This run designed a binder against the CRP-like cAMP-binding protein from *Salinibacter ruber*.

Target sequence: MTERLARYLVEQVPTVLDNPPTVLTVELDIPKSVLAAELGTVPETLSRALRTLQDKDLIRTEDADIVLTDVRGLRHLVDSA

Starting binder sequence: SSLELMKEYVRELAKVAGIKVSEREVDRIARLLLEKYGLSPEEIRAEVRKIARVARRVRRNPGRPEERETREAYASELRSLLREVESQ

In silico complex, binder last:
Amino acid sequence: MTERLARYLVEQVPTVLDNPPTVLTVELDIPKSVLAAELGTVPETLSRALRTLQDKDLIRTEDADIVLTDVRGLRHLVDSA
Amino acid sequence: SSLELMKEYVRELAKVAGIKVSEREVDRIARLLLEKYGLSPEEIRAEVRKIARVARRVRRNPGRPEERETREAYASELRSLLREVESQ
């Protein structure tokens, strides 16, 4: 689940540039329950995956927003899965 | 058209960066990016949606450190593109 969440977040980053930003805020325009369903999980599991990424200093959560504090680290996590 | 979609991407990039660009510069950068990335119209449309969200976020939150860092990264990239098209 953590890898699927990381892939979803990385997919929100614009990629038409050689050096994209390492920090980017993702504004969720859907409820976390809907996001959990789209990722094939339930809200409690999504919340744990978010905490796991935050504990790794890859994201920070702010209400409905997710700040990607290390886009490159998220990409490495996705690539190593 | 892919060119018109990529022009829209460049306009949104300029908004994120806080840099004024002329329509001539928009056209030249858009053509450069189309040659470089080889994206389908659907892929370009997705990129326009993503960069437009970033532009809105940066404009609404100019004092936040995260949005300043995002703006500066895109500004650095846009300045590089401007230098490239000026050398042609």

The structures and the effects on binding described here all come from a structure prediction model: they are presumably reasonable guesses, not measurements.

## Tyr9 and Glu77

The first variant put phenylalanine in place of Tyr9, on helix 1, and asparagine in place of Glu77, on helix 4. The pair was predicted to be advantageous. Tyr9 had packed against target Val16 and hydrogen-bonded to its backbone; Phe9 kept only the packing. Glu77 had packed on target Leu17 and Asn19 and hydrogen-bonded to Asn19. Asn77 kept the packing and bonded to the Asn19 backbone instead. Losing a negative charge near target Asp18 may have helped, though the two mutations were not separated. Both were carried forward into the new reference.

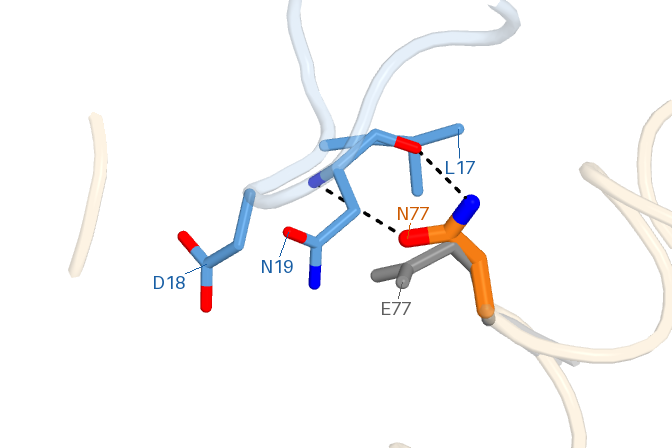
Close-up of asparagine in place of Glu77 beside target Leu17, Asp18 and Asn19, with the old side chain gray, the new one orange and the target's residues blue. Here and below, any dashes link polar atoms that lie close in one sampled model; some don't hold up in repeat predictions, and the text doesn't count them.

## Lys36 and Arg57

Next came tyrosine in place of Lys36, on helix 2, and asparagine in place of Arg57, on helix 3. Predicted affinity fell steeply. Lys36 had formed a salt bridge with target Asp18, while Tyr36 made no lasting contact with the target. Arg57 had packed on target Thr25 and Glu27 and paired with the acids Glu27 and Asp65; Asn57 managed only a hydrogen bond to the Thr25 backbone. The likely cost was the loss of positive charge facing target acids. The reference stayed as it was.

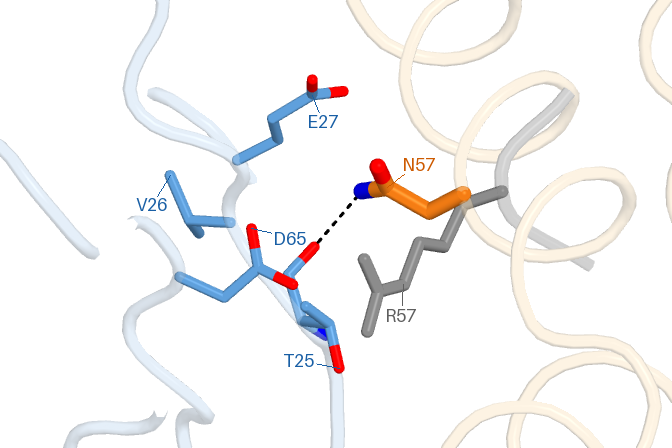
Close-up of asparagine in place of Arg57, with target Thr25, Val26, Glu27 and Asp65.

## Glu67 and Asn77

This variant carried arginine in place of Glu67 and aspartate in place of Asn77, both on helix 4. It was predicted to be strongly damaging. In the reference, Glu67 hydrogen-bonded to target Thr25, and Asn77 held target Leu17 and Asn19. The model did not settle on a reliable placement for the variant, so its new contacts cannot be read. Asp77 would return a negative charge to the neighborhood of target Asp18, a plausible but unproven reason for part of the loss. Neither mutation was kept.

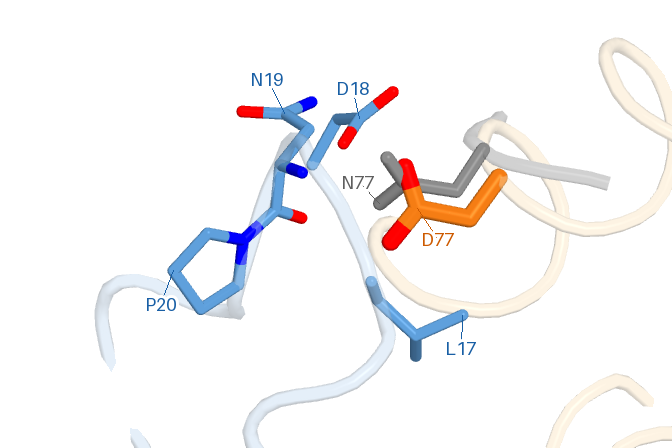
Close-up of aspartate in place of Asn77, with target Leu17, Asp18, Asn19 and Pro20.

## Leu33, Lys50 and Glu66

Three mutations were combined: phenylalanine in place of Leu33, tyrosine in place of Lys50 and aspartate in place of Glu66. The result was a large predicted loss. Leu33 had packed on target Val16. Lys50 had bonded to the backbones of target Glu11 and Val13 while packing over Gln12, Val13 and Pro14. Glu66 had touched target Val23 and paired with the binder's own Arg60. The variant's placement was too uncertain to show what replaced these contacts. Tyrosine lacks lysine's charged amine, which may have mattered at position 50. The reference did not change.

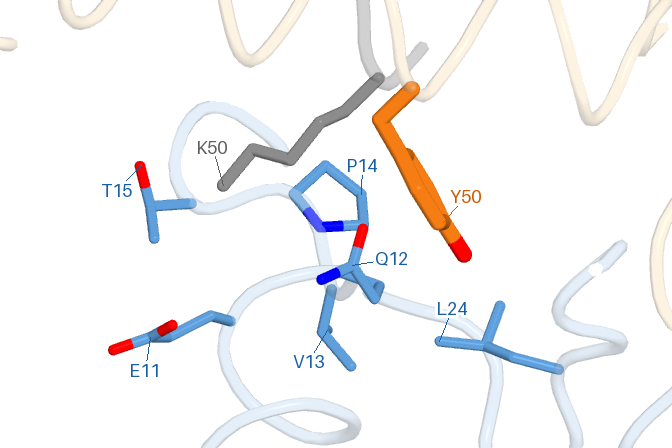
Close-up of tyrosine in place of Lys50, with target Glu11, Gln12, Val13, Pro14, Thr15 and Leu24.

## Asn61 and Ala73

Here alanine stood in place of Asn61, in a loop, and serine in place of Ala73, on helix 4. A plain predicted loss followed. Position 61 had no lasting target contact before or after, and Ser73 still packed on target Pro21 as Ala73 had. The binder's Arg60 even gained a salt bridge with target Glu27. The contacts therefore do not explain the decline. Both mutations were dropped.

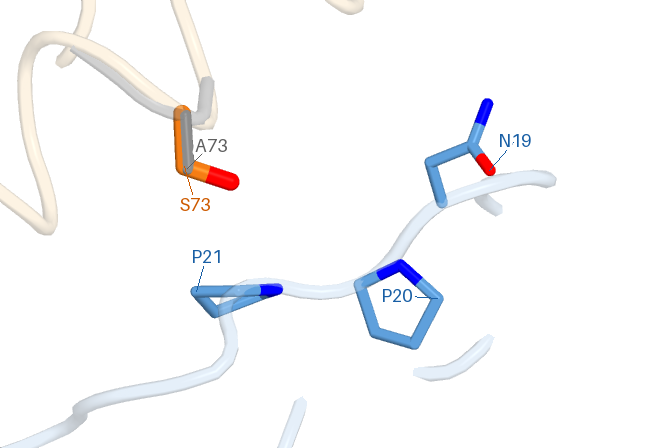
Close-up of serine in place of Ala73, with target Asn19, Pro20 and Pro21.

## Lys50 and Arg57

Arginine in place of Lys50 was tried together with glutamate in place of Arg57. The combination was predicted to be severely damaging. Arg50 still bonded to the target's Glu11 backbone and packed on Gln12 and Pro14, but lost both contacts with Val13. Glu57 faced target Glu27 and Asp65 with a charge like their own. That repulsion is the likeliest reason for the fall, even though the binder's Arg60 formed new salt bridges with both acids. The reference was retained.

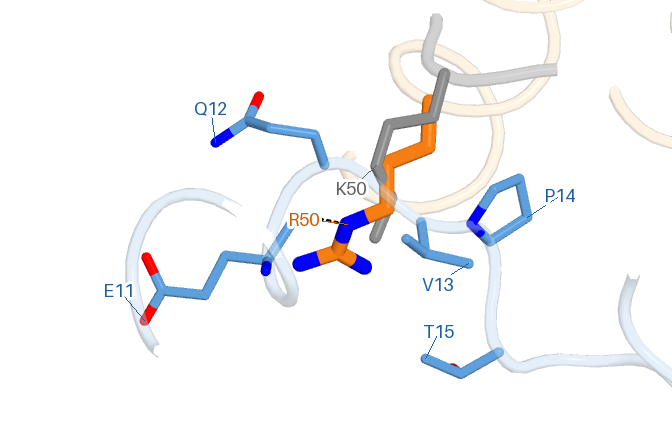
Close-up of arginine in place of Lys50, with target Glu11, Gln12, Val13, Pro14 and Thr15.

## Leu33, Tyr74 and Asn77

The variant had isoleucine in place of Leu33, methionine in place of Tyr74 and phenylalanine in place of Asn77. Predicted affinity dropped heavily. Ile33 still packed on target Val16, and Met74 still covered target Leu17 and Pro21. Phe77, however, packed on target Leu17 and Asp18, without Asn77's contacts to Asn19. A phenylalanine side chain cannot hydrogen-bond, which may have counted against it in this polar spot. Arg57 also lost its salt bridge with target Glu27. None of the three was adopted.

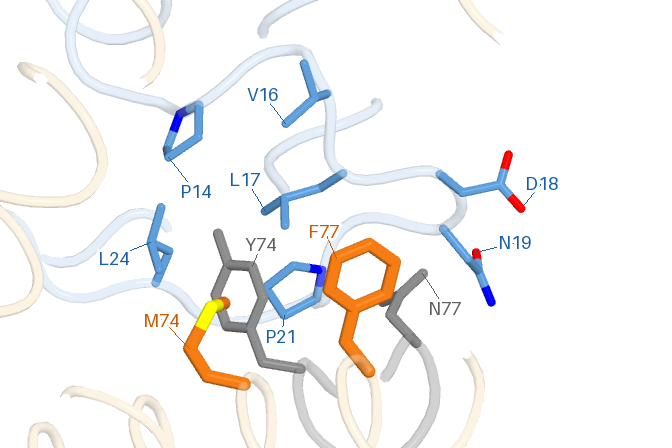
Close-up of phenylalanine in place of Asn77 and methionine in place of Tyr74, with target Pro14, Val16, Leu17, Asp18, Asn19, Pro21 and Leu24.

## Leu33 and Glu67

With valine in place of Leu33 and glutamine in place of Glu67, the model again foresaw a large loss. The reference had Leu33 against target Val16 and Glu67 hydrogen-bonded to target Thr25. No dependable arrangement emerged for the new side chains, so the contacts give no explanation. Valine is smaller than leucine and may have filled the space by target Val16 less well. The reference stood.

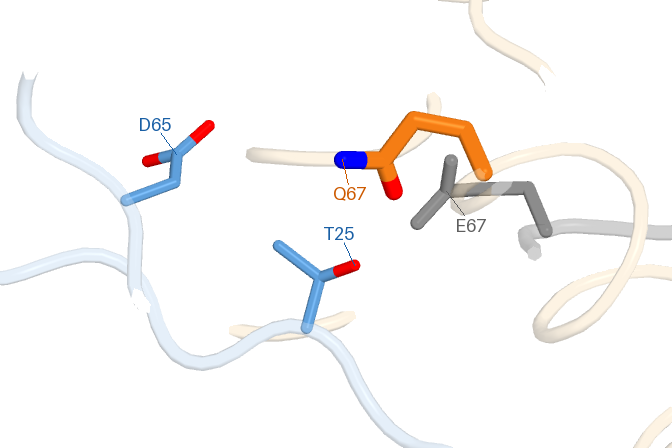
Close-up of glutamine in place of Glu67, with target Thr25 and Asp65.

## Leu13, Glu67 and Asn77

This time isoleucine was placed in place of Leu13, alanine in place of Glu67 and glutamate in place of Asn77. The set was predicted to be strongly damaging. Ile13 packed on target Leu17 just as Leu13 had. Ala67 lost the hydrogen bond to target Thr25, as a side chain without polar atoms must. Glu77 restored the starting residue and its bond to target Asn19. Elsewhere, Lys50 lost its contacts with target Val13. The share owed to each mutation is unknown, and all three were discarded.

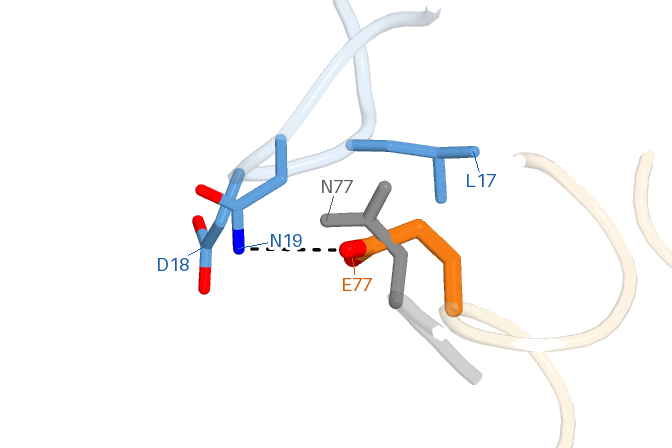
Close-up of glutamate in place of Asn77, with target Leu17, Asp18 and Asn19.

## Tyr37 and Arg57

Methionine in place of Tyr37, in the loop after helix 2, was paired with alanine in place of Arg57. Predicted affinity fell far below the reference. Tyr37 had packed on target Val16 and Leu17 and hydrogen-bonded to Asp18 and to the backbones of Leu17 and Asp18; Met37 kept only the Val16 packing. Ala57 touched target Thr25 but lost the salt bridges to Glu27 and Asp65. Both replacements gave up polar interactions, a reasonable explanation for the loss. The reference was unchanged.

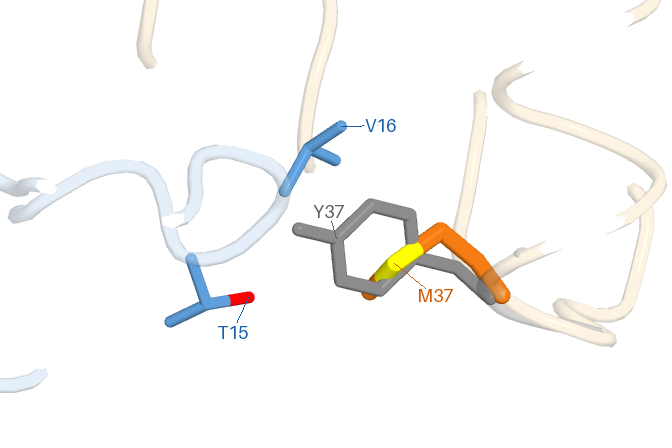
Close-up of methionine in place of Tyr37, with target Thr15 and Val16 and the old binder laid onto the new pose.

## Arg57, Glu66 and Glu67

Aspartate in place of Arg57, glutamine in place of Glu66 and serine in place of Glu67 made up the next variant. It brought a plain predicted loss. Asp57 hydrogen-bonded to target Thr25 but could not pair with the acids Glu27 and Asp65. Gln66 kept its packing on target Val23, whereas Ser67 lost contact with Thr25. Reversing the charge at position 57 probably hurt, although contacts near target Val16 and Asp18 weakened too. Nothing was carried forward.

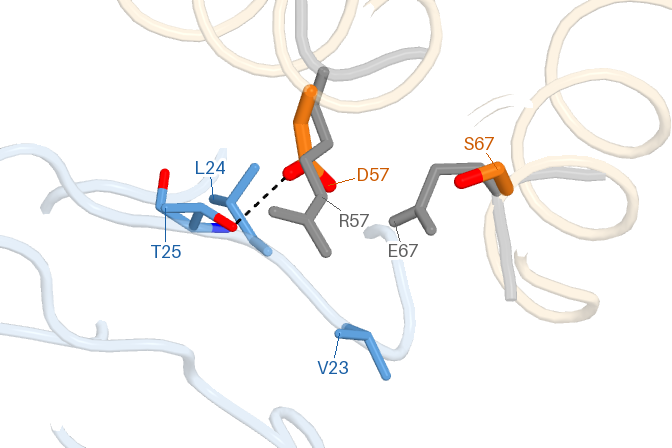
Close-up of aspartate in place of Arg57 and serine in place of Glu67, with target Val23, Leu24 and Thr25 and the old binder laid onto the new pose.

## Tyr37 and Arg53

The mutations were leucine in place of Tyr37 and asparagine in place of Arg53, on helix 3. Together they were predicted to be highly damaging. Leu37 packed on target Val16 but made none of Tyr37's hydrogen bonds, since its side chain is wholly nonpolar. Arg53 had only grazed target Gln12, and Asn53 made no lasting contact. Meanwhile the unmutated Arg57 swung away from target Glu27 and Asp65, losing both salt bridges. The earlier reference remained in place.

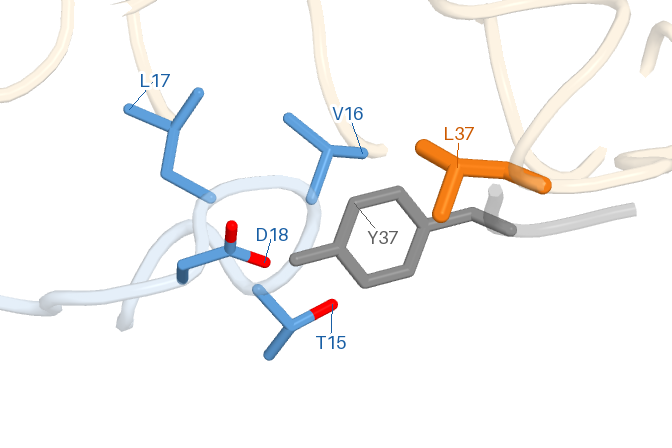
Close-up of leucine in place of Tyr37, with target Thr15, Val16, Leu17 and Asp18.

## Leu33, Glu47 and Arg64

Serine in place of Leu33, aspartate in place of Glu47 and glutamate in place of Arg64 were introduced together. The predicted loss was large. Glu47, on helix 3, had packed on target Pro14, Thr15 and Val16 and hydrogen-bonded around Thr15 and Val16. Arg64 had paired with target Glu62. The variant's placement was unreliable, so its contacts cannot be compared. Glu64 would set like charges against each other at target Glu62, one possible cause among three. The reference held.

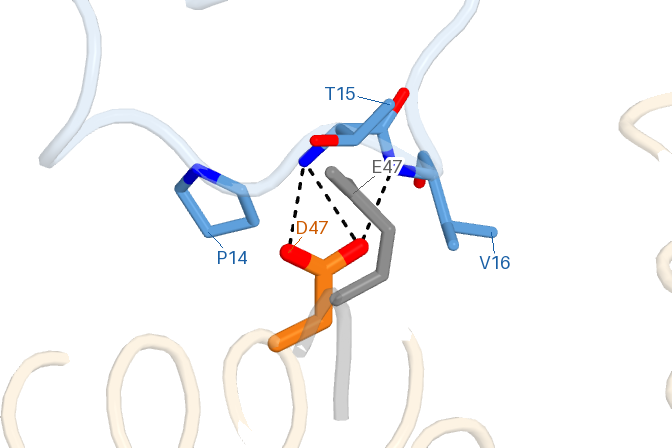
Close-up of aspartate in place of Glu47, with target Pro14, Thr15 and Val16.

## Tyr37, Ile51 and Ser80

Lysine in place of Tyr37 was combined with glutamine in place of Ile51 and arginine in place of Ser80. Predicted affinity fell, by a plain margin. Lys37 formed a salt bridge with target Asp18 and bonded to the Val16 backbone, and Arg80 also reached Asp18. Gln51, by contrast, only grazed target Pro14, where Ile51 had packed. Swapping a greasy side chain for a polar one there may have cost more than the new charges returned. None of these mutations entered the reference at this point.

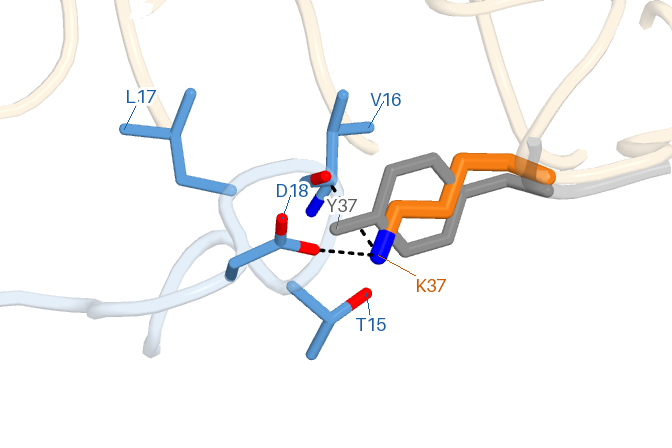
Close-up of lysine in place of Tyr37, with target Thr15, Val16, Leu17 and Asp18.

## Glu67 and Leu81

Serine in place of Glu67 and lysine in place of Leu81, near the end of helix 4, were predicted to be strongly damaging. Ser67 hardly reached target Thr25, probably because it is shorter than glutamate. Lys81 gained a salt bridge with target Asp18, but Tyr37 lost its bond to that residue's backbone and Lys50 lost its contacts with Val13. The added charge evidently did not compensate. Both changes were set aside.

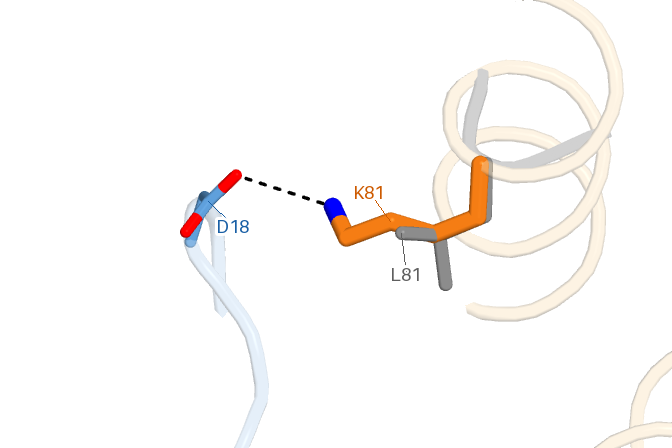
Close-up of lysine in place of Leu81, with target Asp18 and the old binder laid onto the new pose.

## Val16, Tyr37 and Glu66

Alanine in place of the binder's own Val16, lysine in place of Tyr37 and alanine in place of Glu66 formed this variant. It was predicted to be advantageous, by a plain margin. Position 16 had no lasting target contact either way. Lys37 paired with target Asp18 and bonded to the Val16 backbone, while Lys36 lost its own salt bridge with Asp18. Ala66 removed a negative charge near target Glu62, which may have eased repulsion. The gain belongs to the set, and all three mutations joined the reference.

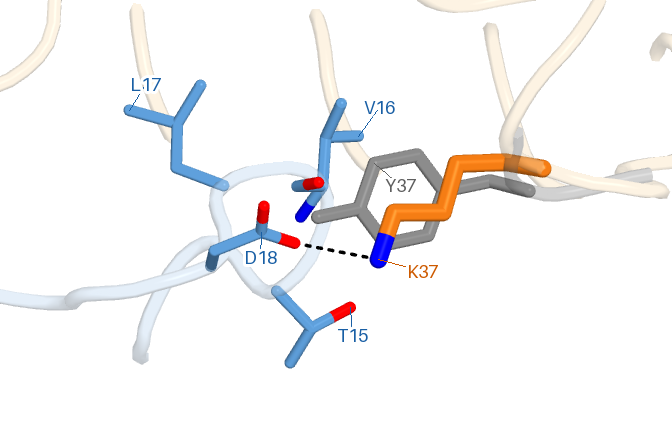
Close-up of lysine in place of Tyr37, with target Thr15, Val16, Leu17 and Asp18.

## Glu47 and Arg57

Against the updated reference, glycine in place of Glu47 and lysine in place of Arg57 gave a large predicted loss. Gly47, having no side chain to offer, lost nearly everything Glu47 had held at target Pro14, Thr15 and Val16. Lys57 kept the salt bridge with target Asp65 but not the one with Glu27. The two effects cannot be weighed separately. The reference was kept.

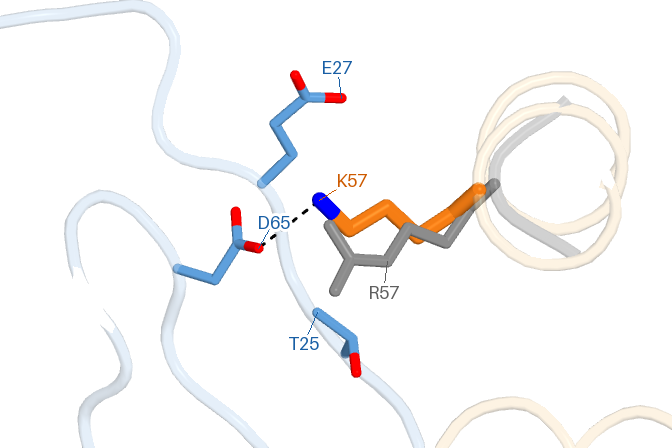
Close-up of lysine in place of Arg57, with target Thr25, Glu27 and Asp65.

## Arg53, Arg57 and Ala66

The last variant had lysine in place of Arg53, leucine in place of Arg57 and methionine in place of Ala66. Predicted affinity again fell sharply. Lys53 gained a salt bridge with target Asp29, and Met66 packed on target Val23 and Val67. Leu57 still packed on Thr25 and Glu27, but an uncharged side chain could not pair with Glu27 or Asp65, the likeliest weakness. The reference was not replaced.

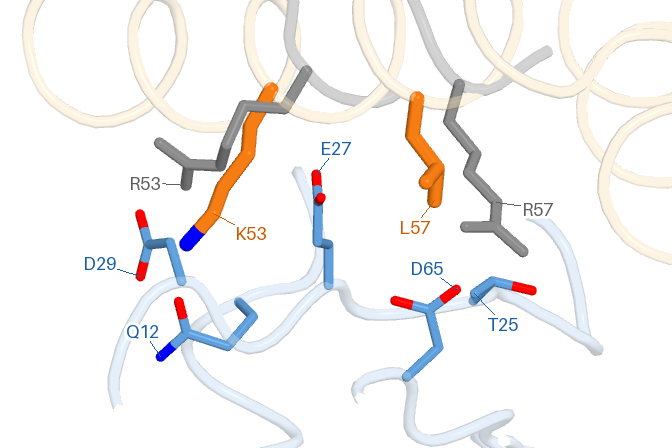
Close-up of leucine in place of Arg57 and lysine in place of Arg53, with target Gln12, Thr25, Glu27, Asp29 and Asp65.

## The best design and what this target wants

The best design was the one that gained Ala16, Lys37 and Ala66 on top of Phe9 and Asn77. Its predicted improvement over the starting binder was large.

Final binder sequence: SSLELMKEFVRELAKAAGIKVSEREVDRIARLLLEKKGLSPEEIRAEVRKIARVARRVRRNPGRPAERETREAYASNLRSLLREVESQ

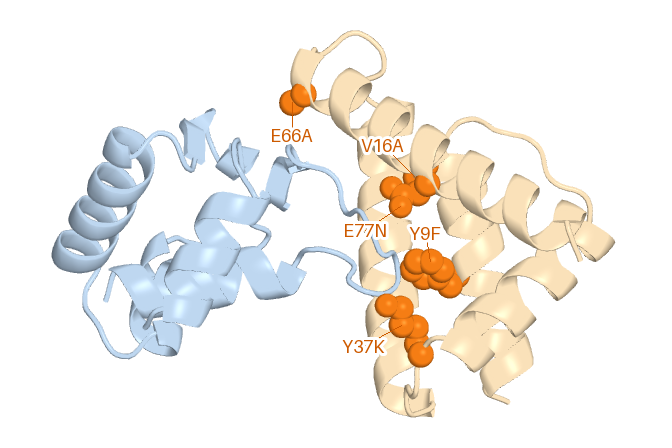
The whole final complex, with the target pale blue, the binder pale orange and the side chains that differ from the start shown as orange spheres.

Every variant combined mutations, so these lessons are what the predictions favor, not isolated effects.

The clearest is arginine at position 57, facing target Glu27 and Asp65. All six replacements, including lysine, came in variants that lost affinity. Acids there look especially unsuitable.

Around target Val16 to Asn19, the predictions favor leucine at 33, a side chain at 37 that can engage Asp18, and asparagine at 77. Lysine at 37 appeared in one losing set and one winning set, so it depends on its company or was masked by it; methionine and leucine there appeared only in losing sets.

Along target Glu11 to Thr15, lysine at 50 and glutamate at 47 are worth keeping, with a greasy residue at 51. Glutamate at 67 suits target Thr25, since all its replacements fell in losing variants. Near target Glu62, Arg64 provides a matching charge, and small, neutral Ala66 belongs to the best set.

What to avoid is negative charge facing the target's acids, and trading an established polar contact for a purely greasy one. A new salt bridge at the edge is no guarantee of a gain.